# Fitting a minibinder to a penicillinase repressor

An arginine juts from the last helix of the penicillinase repressor from Erysipelotrichaceae, a positive charge beside a surface rich in isoleucine and leucine. That surface was the site for a 71-residue helical minibinder.

Target sequence: MKKTILTKKEEEIMRQFWDHSEPLGFISLSRLLPEYNPNTMRVVLRDLKKHGYIKPVDTESDGVTKTRTFVPCINETEYAIRQIETTQIIPIAEKLIESIPSLKDLEQLKAMIEKREEKLGGKK

Starting binder: GNFSEEEREEFLRIFAALLAIAEIFRKNGNKEMERIAIALLEYFAEIVGEKKSPELGEEFRAIIEEFERSQ

Backbone model:
Amino acid sequence: MKKTILTKKEEEIMRQFWDHSEPLGFISLSRLLPEYNPNTMRVVLRDLKKHGYIKPVDTESDGVTKTRTFVPCINETEYAIRQIETTQIIPIAEKLIESIPSLKDLEQLKAMIEKREEKLGGKK
Amino acid sequence: GNFSEEEREEFLRIFAALLAIAEIFRKNGNKEMERIAIALLEYFAEIVGEKKSPELGEEFRAIIEEFERSQ
Repeated sequence: MKKTILTKKEEEIMRQFWDHSEPLGFISLSRLLPEYNPNTMRVVLRDLKKHGYIKPVDTESDGVTKTRTFVPCINETEYAIRQIETTQIIPIAEKLIESIPSLKDLEQLKAMIEKREEKLGGKK
Repeated sequence: GNFSEEEREEFLRIFAALLAIAEIFRKNGNKEMERIAIALLEYFAEIVGEKKSPELGEEFRAIIEEFERSQ
């Protein structure tokens, strides 16, 4: 997924996808956001698809026109994690460690990290 | 270059720690926290691949895929 930061308009449309369980497309999104510029909607959908945020699954109709519908490729939690500054990855990992309930598991974690480091690039 | 050996070692350590965290949550049956840890792994791999080393990012991604397949 190449685009980490969405524009405000792109986020607004992604939120529709996360807030609705059914696939959405140009017709349904235009009904949900009636004041939205139609050409902007088309560009946003194209760009969200291009960058891997949504994928096509089906079609919808208003009785005259048939258009593609989409579902999100990532959920809202996964998107929120991508908004974290890279400097916060280690502090967040530290907070995850705090949720580990036992000293035995923490000692095991230390041993597992050392073993994984050796396997990944190693030493000697 | 853009990628020192000290940076590489640090990235390996961070990735190893995140992977070990995911393993502990999996062992403990904490699926919610395991999923969060996996999302962090994927994000870190993407950052490393885009900003520093496509090769290392691909290696990290392959390891995450193997982890997810192992149950």

The binder's first helix lay along the target from Leu96 to Leu120, passing that arginine, Arg116. Its second helix covered the target's Glu78, Ile81, Arg82 and Ile89.

Every structure and outcome here was computed rather than measured. A script chose the mutations, and each trial was compared with the incumbent, the best design up to that point.

## 1. Position 33

With tyrosine in place of Met33, the binder was predicted to bind more tightly than the starting design. The methionine, on the second helix, had only grazed the target's Leu96 and Ser99. The tyrosine settled against Ser99, suggesting that its broad ring filled out the edge of the interface. Although the binder's Lys27 lost a salt bridge to the target's Asp105, this variant became the incumbent.

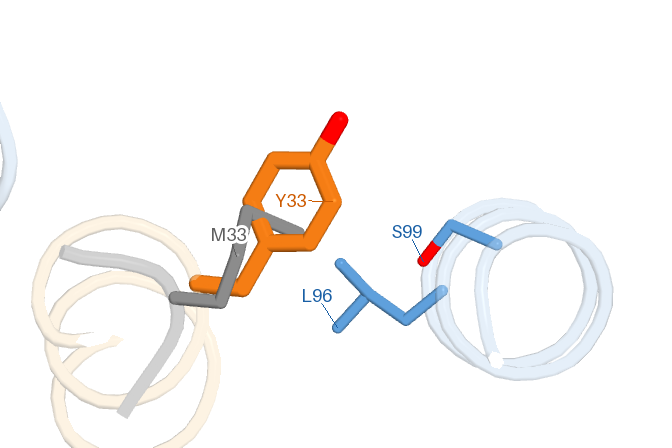
Tyrosine in place of Met33 near Leu96 and Ser99, with the old side chain gray, the new one orange and target residues blue. Dashes in these pictures mark polar contacts in a single prediction; a bond that most other predictions lack is treated as absent in the text.

## 2. Position 43

Methionine in place of Tyr43 made the modelled interaction far weaker. The tyrosine, on the second helix, had rested against the target's Ile81, Arg82 and Ile89 and hydrogen-bonded to the backbone of Ile84. The variant could not be placed reliably, probably because methionine offers neither a ring nor a hydroxyl. Tyr43 stayed.

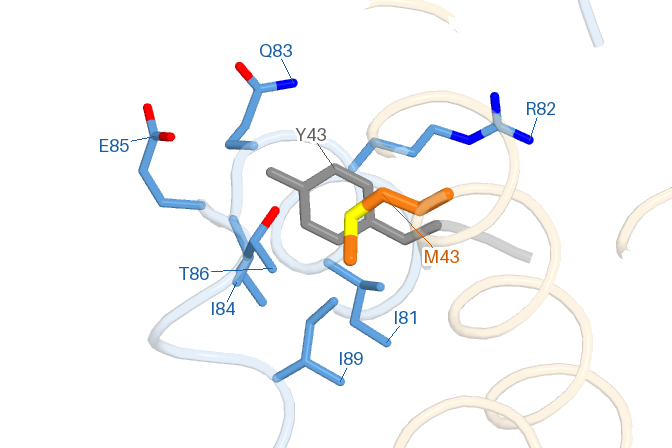
Methionine in place of Tyr43, with target residues including Ile81, Arg82, Ile84 and Ile89.

## 3. Positions 27 and 37

Leucine in place of Lys27, together with proline in place of Ala37, sent predicted affinity sharply down. The lysine had hydrogen-bonded to the target's Gln108, while the alanine had brushed its Leu96. No dependable complex emerged, and both mutations were dropped. Leucine's side chain cannot hydrogen-bond and proline tends to disrupt a helix, so either could have been responsible.

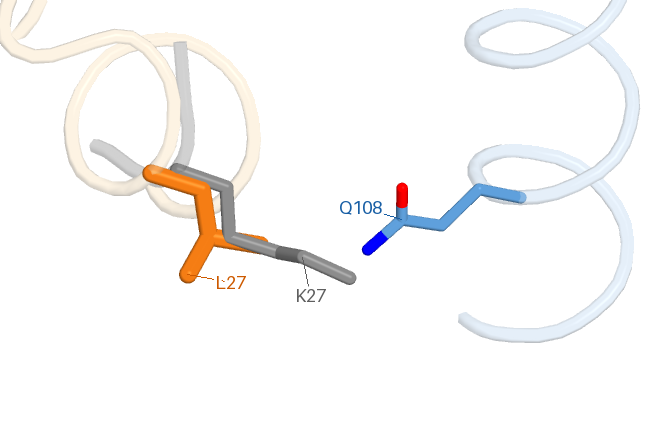
Leucine in place of Lys27, beside the target's Gln108.

## 4. Position 39

The expected effect of methionine in place of Ala39 was much weaker binding. The alanine had sat against the target's Glu78 and Ile81, and the variant found no convincing fit. The second helix probably ran too close to the target here to admit a long side chain. Alanine was retained.

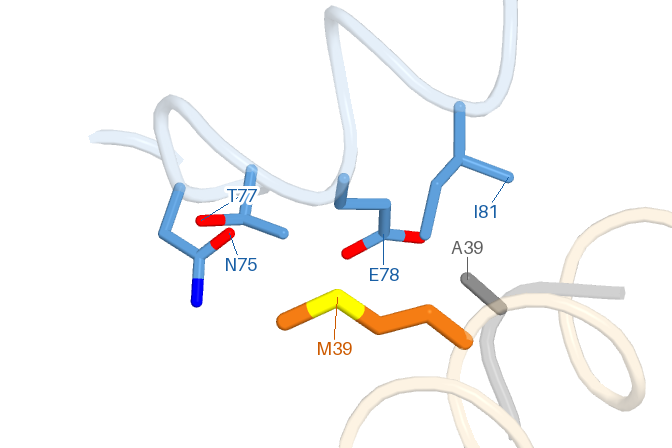
Methionine in place of Ala39, near the target's Thr77, Glu78 and Ile81.

## 5. Positions 12 and 19

The first helix received isoleucine in place of Leu12 and glutamate in place of Leu19, and predicted binding improved. Ile12 kept the leucine's contact with the target's Leu120 and also reached Glu117. Leu19 had simply leaned on the target's Arg116, whereas Glu19 formed a salt bridge with it.

The binder's Glu23 gave up its own bridge to that arginine, and packing shifted around its Ala16, Ala20 and Ile24. Both mutations entered the incumbent, and neither could be credited alone.

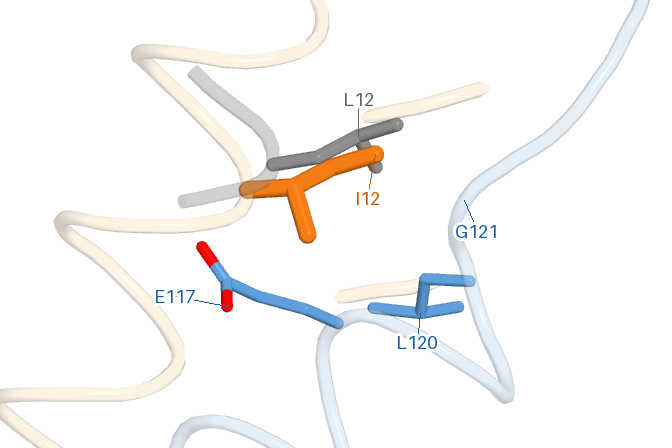
Isoleucine in place of Leu12, beside the target's Glu117 and Leu120.

## 6. Position 21

The binder with phenylalanine in place of Ile21 fell far short of the incumbent in predicted affinity. The isoleucine had nestled among the target's Ala93, Leu96 and Ile97, and the variant yielded no trustworthy arrangement. Both side chains are hydrophobic, so the rigid ring was probably the wrong size or shape. Ile21 stayed.

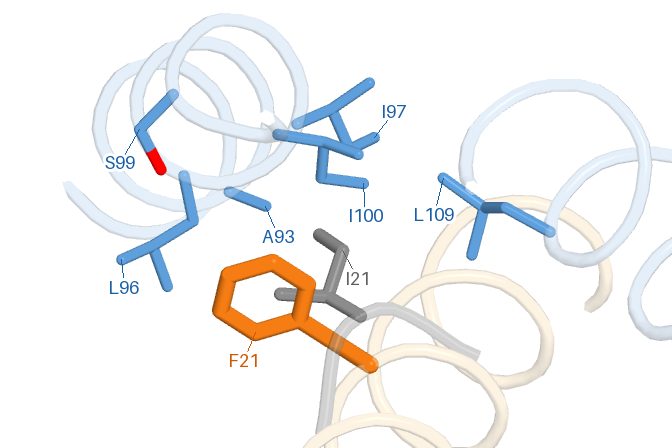
Phenylalanine in place of Ile21, among the target's Ala93, Leu96 and Ile97.

## 7. Positions 39 and 40

A variant with histidine in place of Ala39 and tyrosine in place of Leu40 was expected to bind far less tightly. The alanine had met the target's Glu78 and Ile81, and the leucine its Ile81 and Ile89. The binding geometry became uncertain, and the pair was discarded. Crowding at position 39 would fit the methionine result, but the tyrosine's share remained unknown.

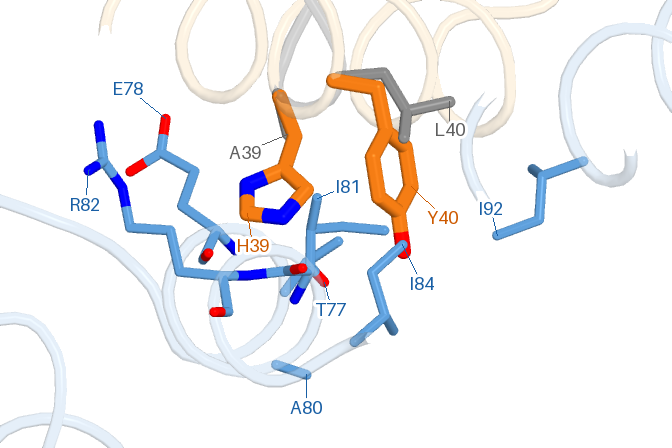
Histidine in place of Ala39 and tyrosine in place of Leu40, laid onto the earlier design's pose near the target's Glu78 and Ile81.

## 8. Position 35

Relative to the incumbent, glutamate in place of Arg35 strengthened the computed interaction. The arginine, on the second helix, had hardly reached the target's Asn75 and Thr77. Glutamate hydrogen-bonded to Asn75 and lay against Thr77, suggesting that a shorter side chain able to accept hydrogen bonds suited this polar rim. The mutation was carried forward.

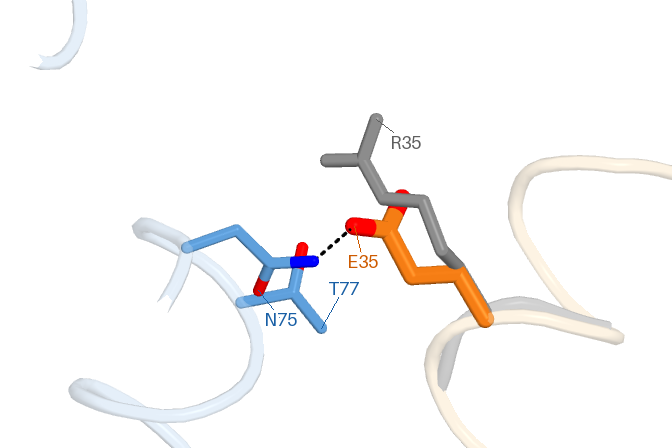
Glutamate in place of Arg35, beside the target's Asn75 and Thr77.

## 9. Position 19

With lysine in place of Glu19, predicted affinity dropped steeply. The glutamate had formed a salt bridge with the target's Arg116, and the variant had no reliable placement. Since uncharged leucine had been tolerated here, repulsion between lysine and arginine probably added to the loss of the bridge. Glu19 stayed.

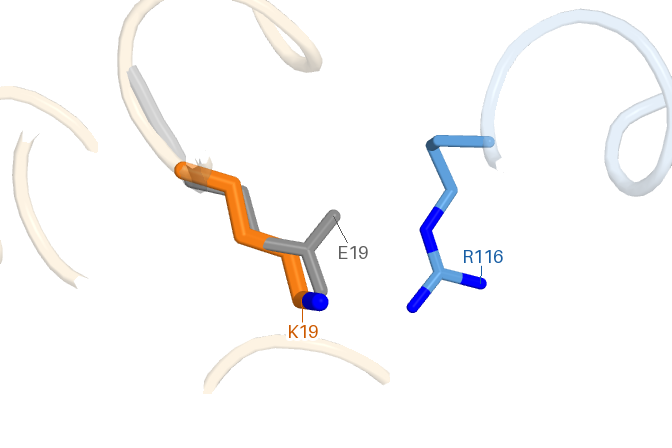
Lysine in place of Glu19, laid onto the earlier design's pose beside the target's Arg116.

## 10. Position 23

Serine in place of Glu23 was expected to leave binding about the same. Both residues touched the target's Met112. The glutamate had already lost its bridge to the target's Arg116, which may explain why its charge was dispensable. The incumbent stood.

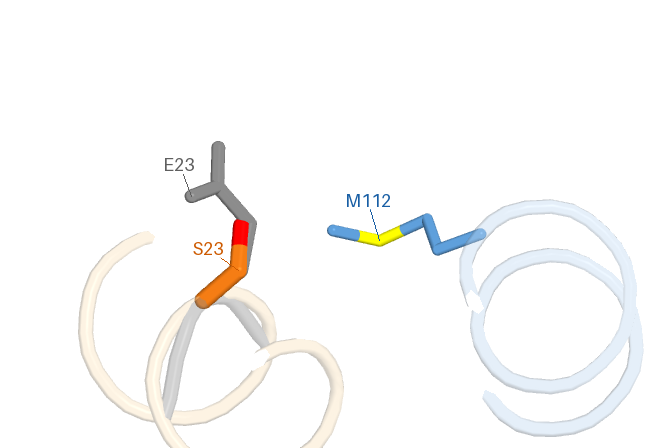
Serine in place of Glu23, beside the target's Met112.

## 11. Position 43

The binder received lysine in place of Tyr43, and a large loss of predicted binding followed. No credible complex replaced the one in which tyrosine lay against the target's Ile81, Arg82 and Ile89 and bonded to its Ile84 backbone. As with methionine, a flexible chain apparently could not stand in for the ring and hydroxyl. Tyrosine was kept.

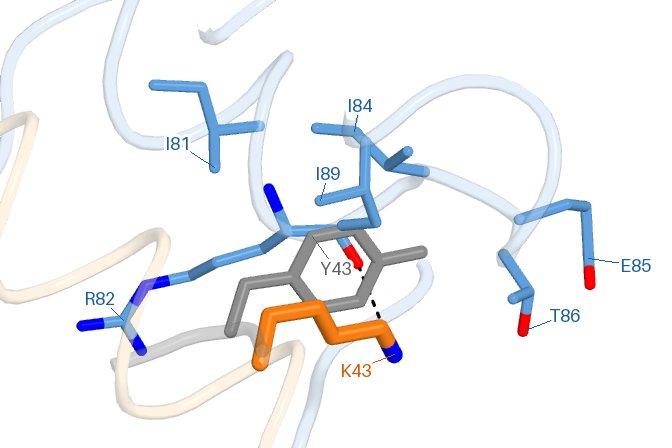
Lysine in place of Tyr43, near the target's Ile81, Arg82, Ile84 and Ile89.

## 12. Position 42

The binder with lysine in place of Glu42 outbound the incumbent in the prediction. The glutamate, on the second helix, had held a negative charge close to the target's Glu78. Lysine lay against that residue and formed a salt bridge, plausibly turning repulsion into attraction. This variant became the incumbent.

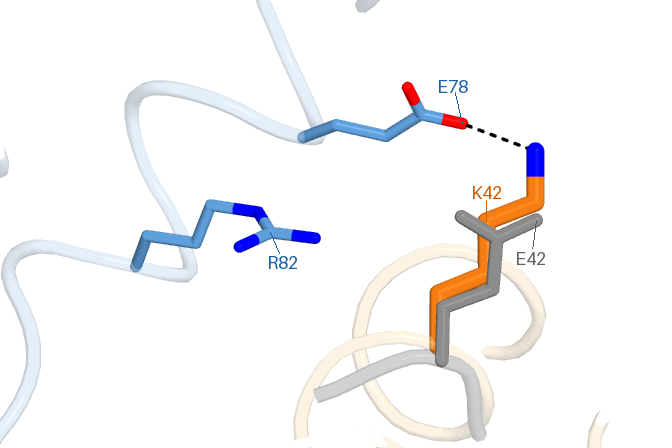
Lysine in place of Glu42, near the target's Glu78 and Arg82.

## 13. Position 44

The variant with histidine in place of Phe44 was predicted to bind about as well as the incumbent. Phenylalanine had pressed on the target's Ile89, which histidine only skimmed. Meanwhile the binder's Tyr43 gained contact with the target's Thr86, perhaps compensating. Phe44 remained.

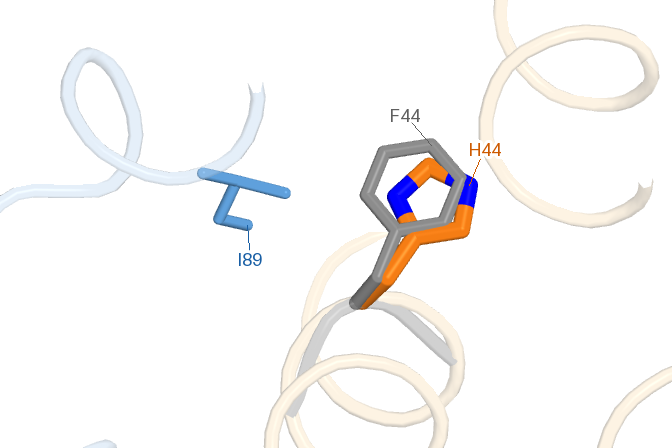
Histidine in place of Phe44, beside the target's Ile89.

## 14. Position 28

Lysine in place of Asn28 made the modelled interaction neither clearly stronger nor weaker. The asparagine's hydrogen bond to the target's Asp105 gave way to packing and a salt bridge with the same residue. One polar contact seemingly served as well as another, and the mutation was not adopted.

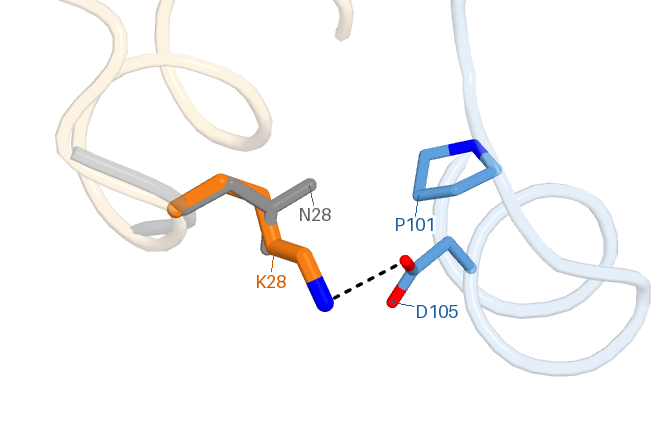
Lysine in place of Asn28, near the target's Pro101 and Asp105.

## 15. Position 24

With tyrosine in place of Ile24, predicted affinity was essentially flat. The isoleucine had touched the target's Ile100, Asp105, Gln108, Leu109 and Met112. Tyrosine kept only Ile100 and Asp105, but hydrogen-bonded to the latter, while contacts shifted elsewhere along the first helix. Gains and losses appeared to cancel, and Ile24 stayed.

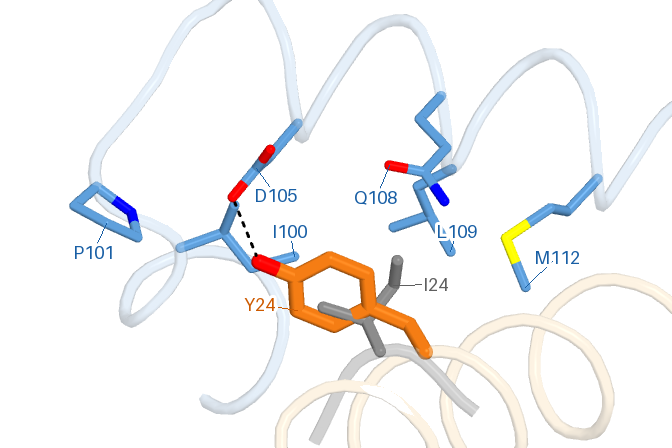
Tyrosine in place of Ile24, among the target's Ile100, Asp105, Gln108, Leu109 and Met112.

## 16. Position 13

The expected effect of glutamine in place of Arg13 was little change in binding. Glutamine still lay against the target's Glu117 but lacked the arginine's salt bridge, suggesting that the bridge contributed little. The incumbent was unchanged.

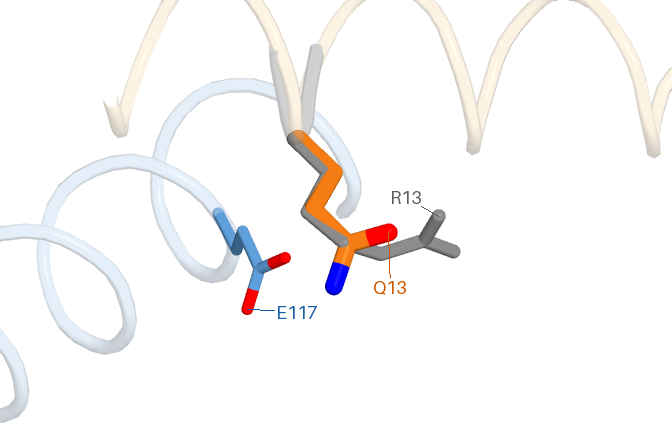
Glutamine in place of Arg13, beside the target's Glu117.

## 17. Position 17

The first helix received arginine in place of Ala17, and predicted binding was impaired. Arginine preserved the alanine's contact with the target's Ile113, reached Ile97 and formed a salt bridge with Glu94. The added contacts did not explain the decline, though placing a bulky, charged group among isoleucines may have been costly. Ala17 stayed.

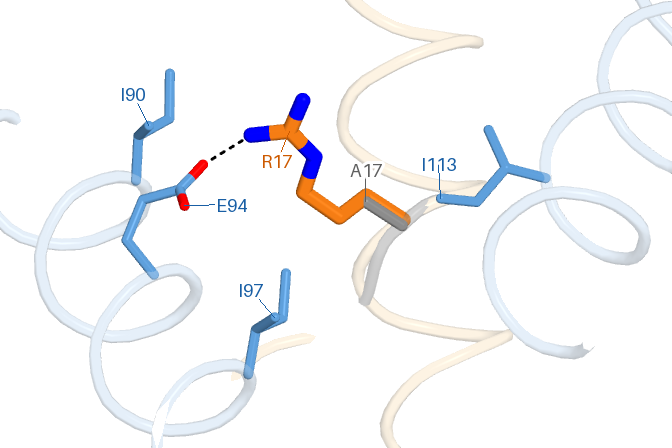
Arginine in place of Ala17, near the target's Glu94, Ile97 and Ile113.

## 18. Position 39

The binder with tyrosine in place of Ala39 badly underperformed the incumbent in predicted binding. Alanine had fitted against the target's Thr77, Glu78 and Ile81, while the variant could not be positioned with any certainty. This again suggested too little room, and the mutation was dropped.

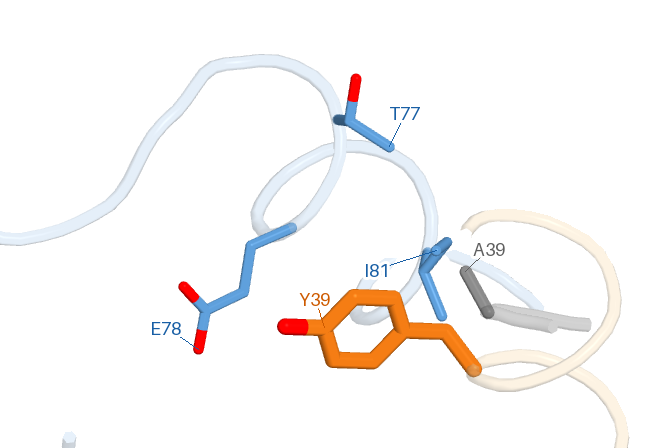
Tyrosine in place of Ala39, near the target's Thr77, Glu78 and Ile81.

## The resulting design

The best design came from trial 12 and carried the mutations to Ile12, Glu19, Tyr33, Glu35 and Lys42. It was predicted to bind far better than the start, with a confidently modelled interface in which Tyr33 now rested on the target's Leu96.

Final binder: GNFSEEEREEFIRIFAALEAIAEIFRKNGNKEYEEIAIALLKYFAEIVGEKKSPELGEEFRAIIEEFERSQ

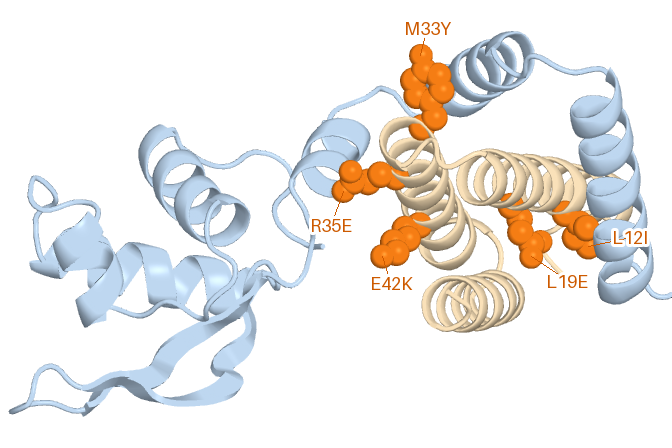
The final complex, with the target pale blue, the binder pale orange and side chains that differ from the start as orange spheres.

## What this target wants

The predictions favored a snug hydrophobic center. On the binder, that meant isoleucine at 21 against the target's Leu96 and Ile97, and small alanines at 17 and 39, facing the target's Ile113 and Ile81 respectively. Position 43 called for tyrosine, which combined packing with a hydrogen bond to the target's backbone.

Around that center, they favored the binder's Glu19 opposite Arg116, Lys42 opposite Glu78 and Glu35 beside Asn75, along with Tyr33 near Leu96 and Ser99. Binder positions 13, 23, 24, 28 and 44 each tolerated the one substitution tried.

The predictions argued against bulk at 17 or 39, phenylalanine at 21, flexible chains at 43 and like charges facing the target's Arg116 or Glu78. An added salt bridge was not enough by itself: the clearest isolated gain in predicted binding from one came where it replaced a likely repulsion.